# Side-chain changes in a nanobody directed at a Campylobacter RelE/ParE family toxin

The binder covered a largely helical surface, with both hydrophobic and charged side chains, on a type II toxin-antitoxin system RelE/ParE family toxin from an unclassified Campylobacter. All structures and outcomes described here were computed predictions, and none was measured experimentally.

Target sequence: MRKITYNSRFESEILGIVEFIARRDGFARAEKLYNEIYAKIAKIPYMPFAYRLDPMANDKNTRDLIYKGFVVPFYISSDKIEILGIYKANLWSGGQNYDMP

Starting nanobody (VHH, 124 residues): QVQLQESGGGLVQTGGSLRLSCKASGRTSSIIFTAWSRQAPGKQREFVASISSRSGRTYYSGSVKGRFTVSRDNAKETVYLQMNDLKPEDSAVYYCAAFARVNRAVIGENNSYWGRGTQVTVSS

Co-folded model of the target and the binder:
Amino acid sequence: MRKITYNSRFESEILGIVEFIARRDGFARAEKLYNEIYAKIAKIPYMPFAYRLDPMANDKNTRDLIYKGFVVPFYISSDKIEILGIYKANLWSGGQNYDMP
Amino acid sequence: QVQLQESGGGLVQTGGSLRLSCKASGRTSSIIFTAWSRQAPGKQREFVASISSRSGRTYYSGSVKGRFTVSRDNAKETVYLQMNDLKPEDSAVYYCAAFARVNRAVIGENNSYWGRGTQVTVSS
Repeated sequence: MRKITYNSRFESEILGIVEFIARRDGFARAEKLYNEIYAKIAKIPYMPFAYRLDPMANDKNTRDLIYKGFVVPFYISSDKIEILGIYKANLWSGGQNYDMP
Repeated sequence: QVQLQESGGGLVQTGGSLRLSCKASGRTSSIIFTAWSRQAPGKQREFVASISSRSGRTYYSGSVKGRFTVSRDNAKETVYLQMNDLKPEDSAVYYCAAFARVNRAVIGENNSYWGRGTQVTVSS
């Protein structure tokens, strides 16, 4: 099984999303989303190539986990899966995506 | 684990000021952000203000914007809520809460931690 590593961009972006959700919807909703995202990421090494190709990347090793409108791009190497970031798909084309879900 | 203790609540007249403190102890480096919430009798708990641990960025509910200021003293591990121009509608139990990063290998760690609350009463 490939090991999961987290890019600092992802770590910053997930915290911004969680802070926004906690402010709007309360700590319980933020905690649930935080844990669900990590649980979904933990499943990636079982079948990493079953995830869709990232439409912005021109290679077969960059894939997307999609959950509740969030996109989590990741890179598959021989021994690792690197989590690259997280953003809300409906906000990506209009501006900075990691502060506002 | 993180522990939070609020202080500074009390009785104050309309138009007065009060400063609440939220002292954090334990694994305080894991705190991502700290928030103040309040709950009046018969009402749902509502967001008041928050401050990010890394950036210091602050957010306020519309009902308190311009009157309340949240700030942080890193040396004291304390977050403050300065409340000015207090109104009877501000009377509530004020809770401090922290959202923290967890080590998922450690059983019993939570993302959120809450203080016991401090009563603020604003009289006419």

Residues were numbered sequentially along each chain, not by an antibody scheme. Each mutant was built on, and compared with, the best design so far, termed the template.

## 1. F33K+R104F

Binder Phe33 in CDR1 lay against target Val18, Glu19, Ala22 and Phe27, while Arg104 in CDR3 hydrogen-bonded to target Asn35. For the F33K+R104F variant, predicted affinity fell sharply relative to the starting template.

No reliable binding arrangement was obtained. Placing a charged lysine on a mostly hydrophobic patch was a plausible cause, although the two changes were not separated.

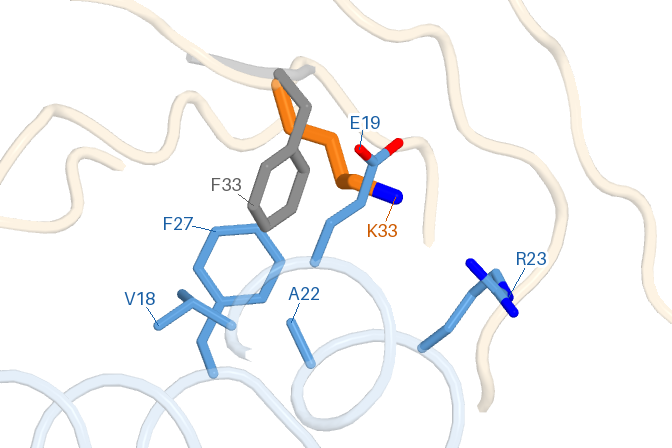
F33K laid onto the earlier design's pose beside target Val18, Glu19, Ala22, Arg23 and Phe27, with the old side chain gray, the new one orange and target residues blue. In every panel, a dashed line is a polar contact in that particular model; only those that persist from model to model count as bonds in the text.

## 2. S52Y

Ser52 in CDR2 made only marginal contact with target Glu19. The S52Y mutant was expected to bind about as well as the template and was not retained.

Binder Tyr52 and Tyr59 now rested against target Glu19, and binder Ser50 hydrogen-bonded to it, while binder Phe99 lost contact with target Ala30. The added contacts apparently brought no net benefit.

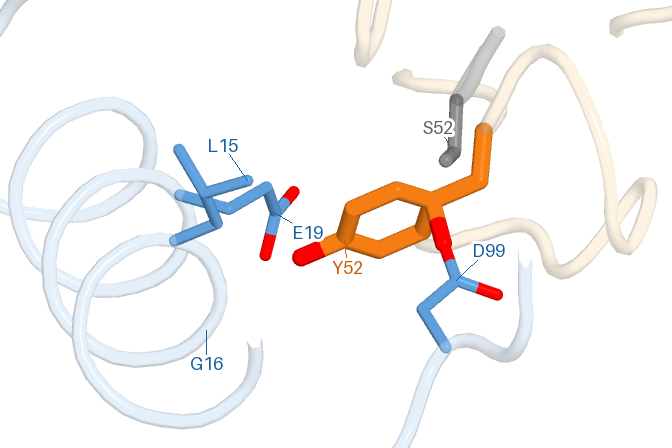
S52Y with target Leu15, Gly16, Glu19 and Asp99.

## 3. S52T

The same binder serine, at the fringe of target Glu19, was replaced by threonine. Swapped into the template, S52T did not appreciably alter predicted binding, and serine was kept.

Thr52 likewise only grazed the glutamate, although binder Tyr59 gained contact with it. Tolerance of both threonine and tyrosine suggested that this position was loosely constrained.

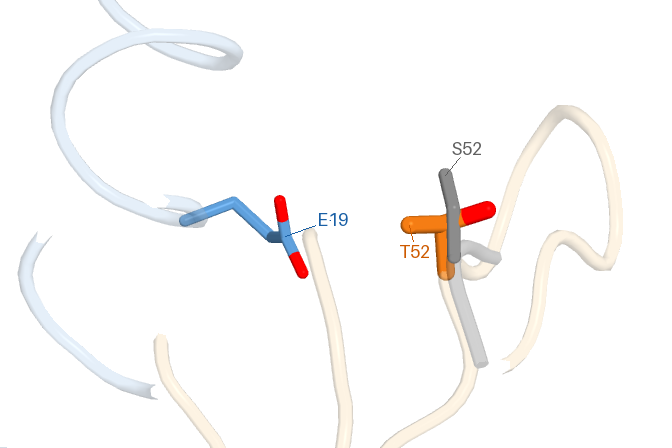
S52T with target Glu19.

## 4. R54N+N110R

Arg54 in CDR2 had no persistent target contact, and Asn110 in CDR3 only brushed target Glu31. The predicted effect of R54N+N110R on binding was favorable, and this mutant became the template.

Asn54 and Arg110 engaged the target no more than their predecessors, so contacts did not explain the gain. Moving a positive charge nearer target Glu31 may have helped electrostatically, but neither change was tested alone.

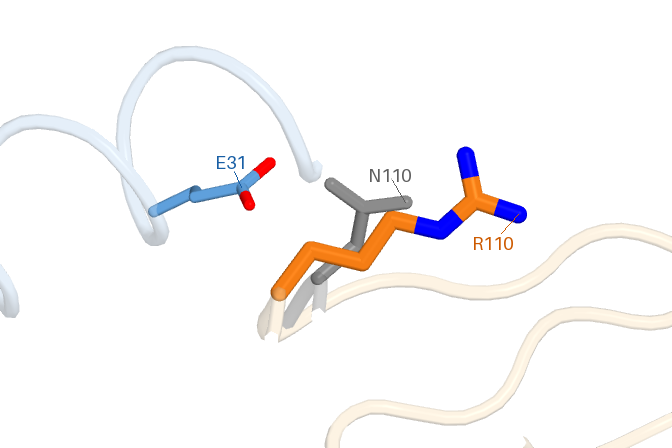
N110R with target Glu31.

## 5. F99L

Phe99 in CDR3 sat among target Val18, Phe27, Ala30, Glu31 and Tyr34. For the F99L variant, computed affinity rose relative to the template, and the change was carried forward.

Leu99 kept all these partners except Ala30. Binder Val102 gained a backbone hydrogen bond to target Tyr34 and contact with target Tyr38, and binder Arg104 reached target Tyr6, although binder Ser112 left target Phe27. The smaller, still hydrophobic side chain probably let CDR3 settle more closely along the helix.

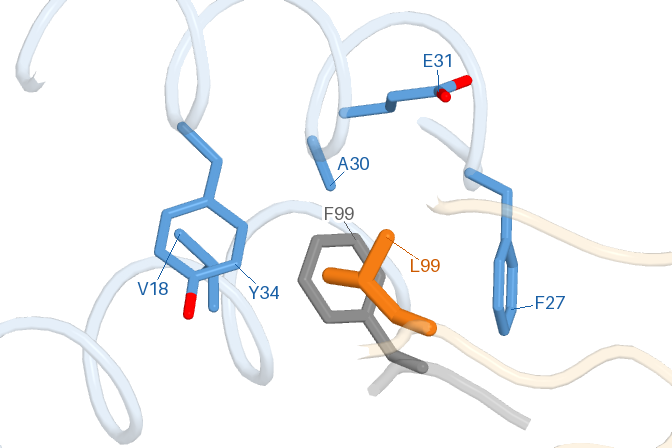
F99L with target Val18, Phe27, Ala30, Glu31 and Tyr34.

## 6. L99A

Binder Leu99, in contact with target Val18, Phe27, Glu31 and Tyr34, was replaced by alanine. The L99A mutant was predicted to bind far less avidly than the template.

Ala99 scarcely reached target Phe27. Binder Ile32, Val102 and Ile107 lost contact with target Tyr34, Tyr38 and Ala39, respectively, though binder Ser112 regained target Phe27. A methyl group was probably too small to fill the site and support the neighboring loops.

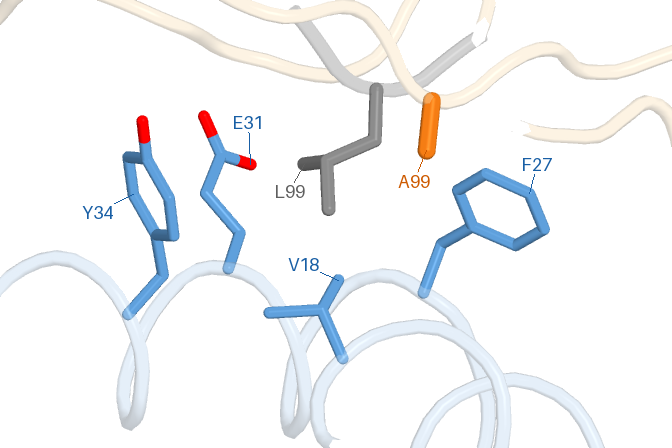
L99A with target Val18, Phe27, Glu31 and Tyr34.

## 7. A100V

Ala100 in CDR3 made glancing contact with target Tyr34. Introduced into the template, A100V impaired modelled binding.

Val100 engaged the tyrosine no better, and neighboring binder Leu99 lost contact with it. The β-branched side chain may have distorted the loop without adding useful surface.

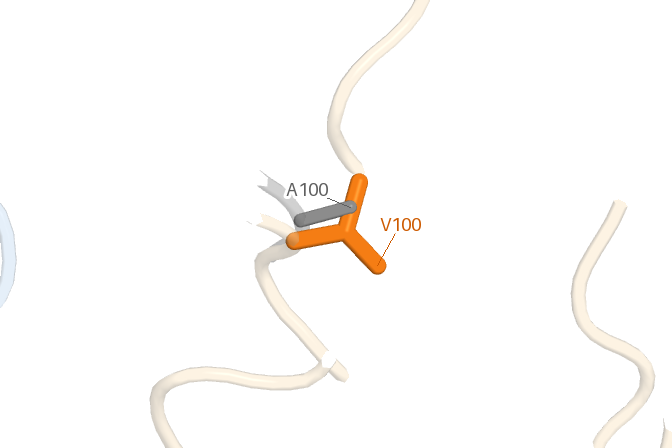
A100V, with no target residue near enough to be drawn.

## 8. N111Y

Asn111 in CDR3 formed a backbone hydrogen bond with target Glu31 and also hydrogen-bonded to target Asn35. The computed effect of N111Y on binding was strongly detrimental.

Tyr111 preserved the backbone bond but merely leaned on target Asn35, and binder Arg104 lost its hydrogen bond to target Tyr38. The compact amide probably offered a polar pairing that the much longer tyrosine could not reproduce.

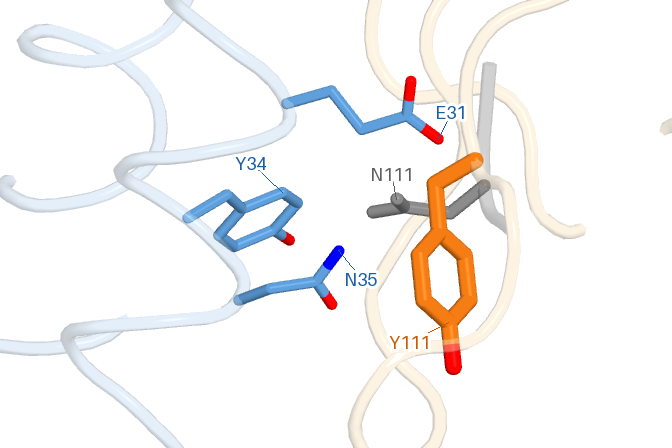
N111Y with target Glu31, Tyr34 and Asn35.

## 9. F33L+R104S

Binder Phe33 covered target Val18, Glu19, Ala22 and Phe27. Binder Arg104 lay on target Tyr6 and Tyr38, hydrogen-bonded to the latter and formed a salt bridge with target Glu11. For the F33L+R104S variant, predicted affinity fell below that of the template.

Leu33 retained only target Glu19, and Ser104 just grazed target Tyr6. Both shorter side chains gave up contacts, so either could have contributed.

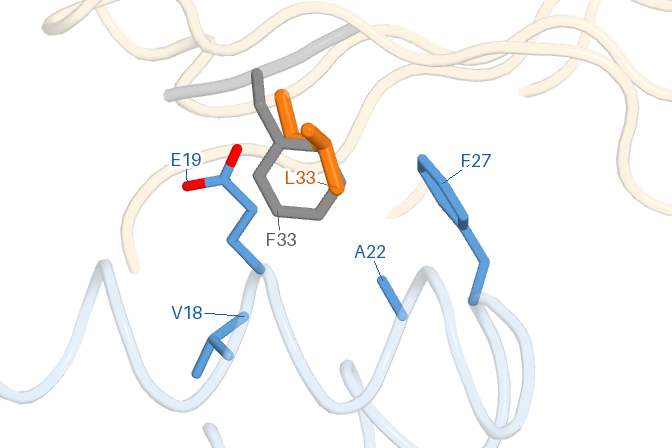
F33L with target Val18, Glu19, Ala22 and Phe27.

## 10. F33I+S112N

Binder Phe33 occupied the same patch, while Ser112 in CDR3 lay against target Glu31 and held it through backbone and side-chain hydrogen bonds. The F33I+S112N mutant was expected to bind less avidly than the template.

Ile33 missed target Ala22, and Asn112 lost the backbone bond. Binder Leu99 also separated from target Tyr34, and framework Trp114 from target Phe27. Looser packing and altered loop geometry were both plausible causes, and neither change could be singled out.

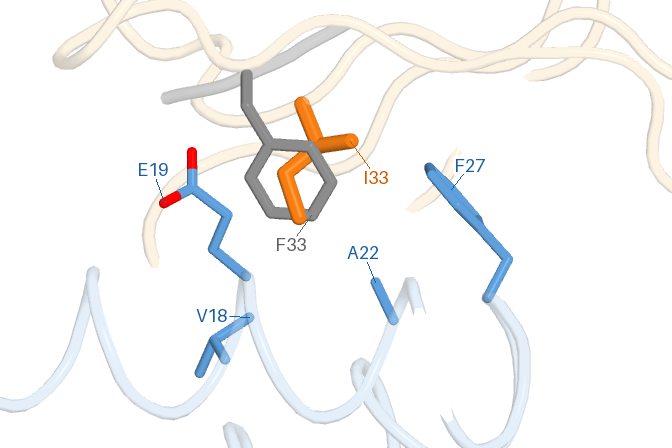
F33I with target Val18, Glu19, Ala22 and Phe27.

## 11. L99Y+I107Y

In CDR3, Leu99 contacted target Val18, Phe27, Glu31 and Tyr34, and Ile107 rested on target Tyr38 and Ala39. Swapped into the template, L99Y+I107Y severely impaired predicted binding.

The modelled complex was too uncertain for contacts to be assigned. Crowding at binder position 99 would fit the earlier preference for leucine over phenylalanine, but Tyr107 could also have been responsible.

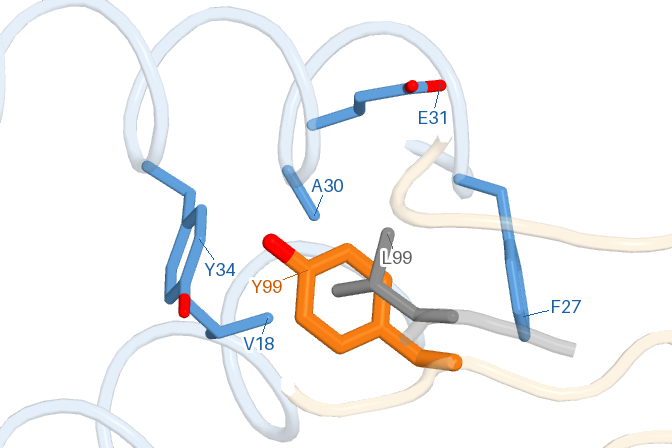
L99Y with target Val18, Phe27, Ala30, Glu31 and Tyr34.

## 12. R104L

Binder Arg104 lay across target Tyr6 and Tyr38, with a hydrogen bond to the latter and a salt bridge to target Glu11. The predicted effect of R104L on binding was favorable, and this mutant became the template.

Leu104 lost the polar interactions but stayed on both tyrosines, and binder Gly108 gained a backbone hydrogen bond to target Asn35. Leucine may have covered the rings without the cost of desolvating a charge and ordering a long side chain, a cost that surface salt bridges often fail to repay.

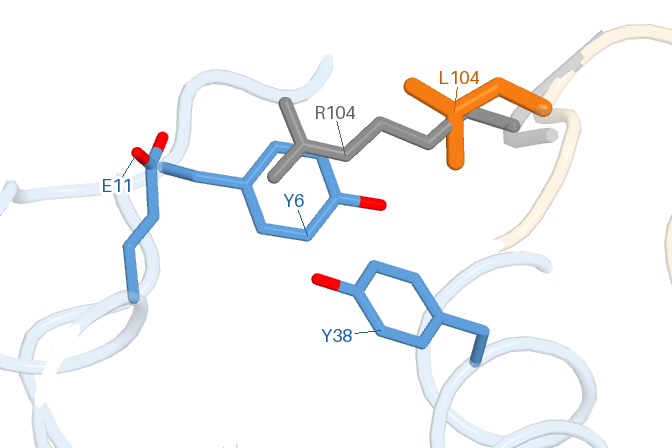
R104L with target Tyr6, Glu11 and Tyr38.

## 13. F33L+L104R

Binder Phe33 touched target Val18, Glu19, Ala22 and Phe27, and binder Leu104 touched target Tyr6 and Tyr38. For the F33L+L104R variant, computed affinity dropped steeply relative to the template.

Leu33 held only target Phe27. Arg104 recovered its salt bridge and hydrogen bond, but binder Ile107 left target Tyr38 and binder Gly108 lost its bond to target Asn35. Reversal of R104L presumably explained part of the decline, and poorer coverage by Leu33 probably added to it.

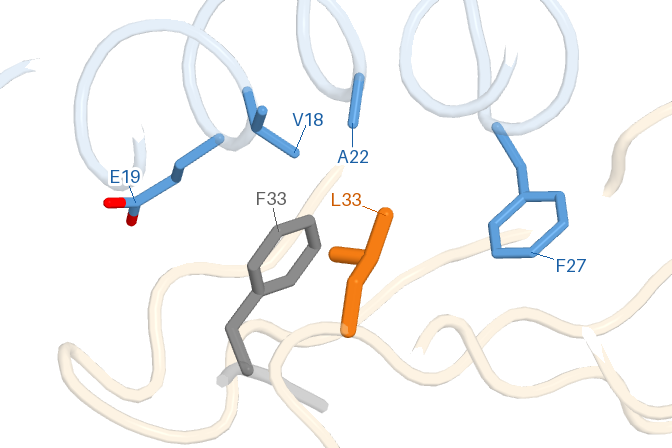
F33L with target Val18, Glu19, Ala22 and Phe27.

## 14. A100G

Binder Ala100, which only skimmed target Tyr34, was replaced by glycine. The A100G mutant was predicted to bind much as the template did, and alanine was kept.

Gly100 remained peripheral. Binder Val102 lost its backbone bond to target Tyr34, and binder Leu104 moved off target Tyr6. The contacts did not explain why these losses were tolerated.

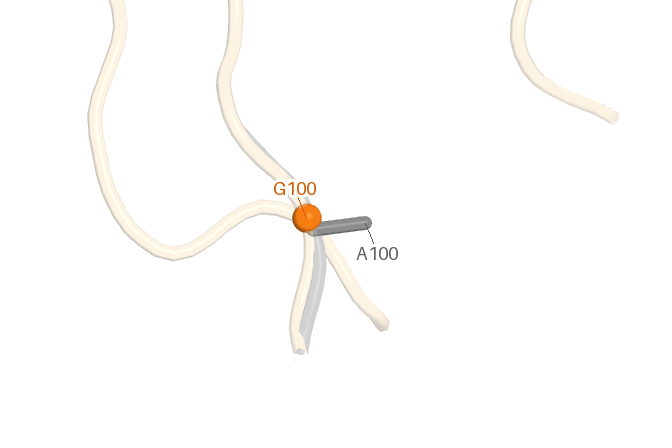
A100G, with no target residue near enough to be drawn.

## 15. L104Y

Binder Leu104 rested on target Tyr6 and Tyr38. Placed in the template, the L104Y change greatly weakened predicted binding.

Tyr104 still contacted both rings, but the backbone bond between binder Gly108 and target Asn35 disappeared. That bond was also absent with arginine, suggesting that larger side chains here shifted the loop, although this did not readily account for the size of the loss.

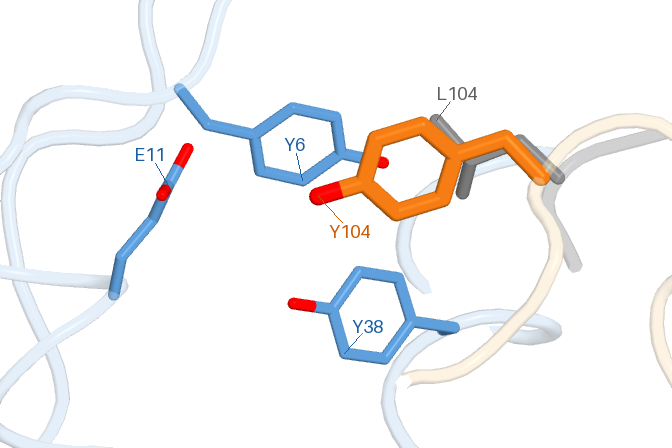
L104Y with target Tyr6, Glu11 and Tyr38.

## 16. F33L+I107P

Binder Phe33 lay on target Val18, Glu19, Ala22 and Phe27, and binder Ile107 on target Tyr38 and Ala39. The modelled effect of F33L+I107P on binding was detrimental.

Leu33 kept target Glu19 and Phe27, Pro107 made no lasting contact, and binder Gly108 lost its bond to target Asn35. Proline may have restricted the adjacent backbone while leucine underfilled its site, but their contributions were not resolved.

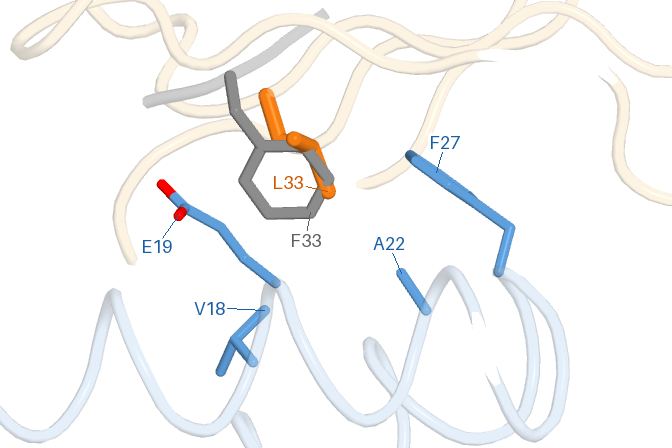
F33L with target Val18, Glu19, Ala22 and Phe27.

## 17. V102L

Val102 in CDR3 contacted target Tyr34, Asn35 and Tyr38, with a backbone hydrogen bond to the first. For the V102L variant, predicted affinity fell relative to the template.

Leu102 preserved these interactions, but binder Leu99 lost target Tyr34, and binder Ile107 lost target Tyr38 and Ala39. The longer side chain probably propped neighboring parts of CDR3 away from the helix.

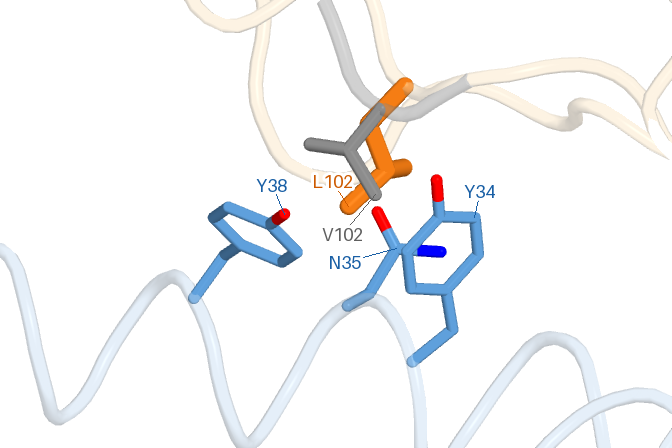
V102L with target Tyr34, Asn35 and Tyr38.

## Final design and preferences of the target

The best design was mutant 12, which carried R54N+F99L+R104L+N110R. It was predicted to bind far better than the starting nanobody, and its interface was modelled with confidence.

Final sequence: QVQLQESGGGLVQTGGSLRLSCKASGRTSSIIFTAWSRQAPGKQREFVASISSNSGRTYYSGSVKGRFTVSRDNAKETVYLQMNDLKPEDSAVYYCAALARVNLAVIGERNSYWGRGTQVTVSS

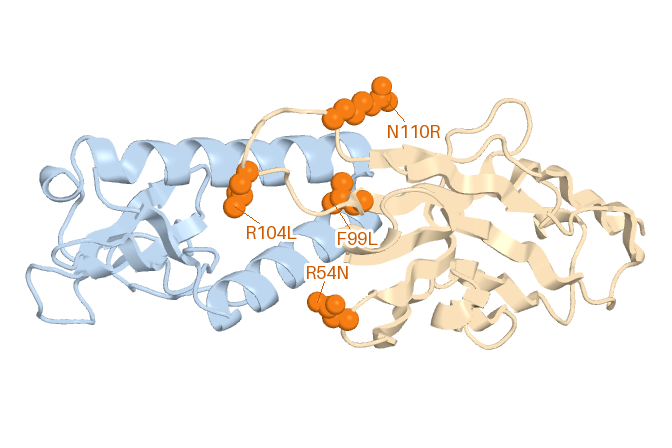
The whole final complex, with the target pale blue, the binder pale orange and side chains that differ from the start as orange spheres.

The predictions favored closely sized hydrophobic side chains on two target patches. Around target Val18 and Phe27, these were binder Phe33 and Leu99, supported by binder Ala35, Ala97 and Trp114. Leucine at position 99 outperformed both phenylalanine and alanine. Every mutant lacking Phe33 fared worse, although each carried a second change. Along target Tyr6, Tyr34 and Tyr38, the favored surface was aliphatic, comprising binder Val102, Leu104 and Ile107.

The favored polar contacts were hydrogen bonds to target Glu31 and Asn35 from compact binder residues, namely Gly108, Asn111 and Ser112. Binder Asn54 and Arg110 were favored as a pair despite little direct contact, while position 52 tolerated the changes tried without benefit.

The predictions argued against extra bulk at binder positions 100, 102 and 111, against a very small or aromatic residue at 99, and against arginine or tyrosine at 104. Overall, they favored a snug fit of the whole CDR3 loop over additional contacts from any one side chain.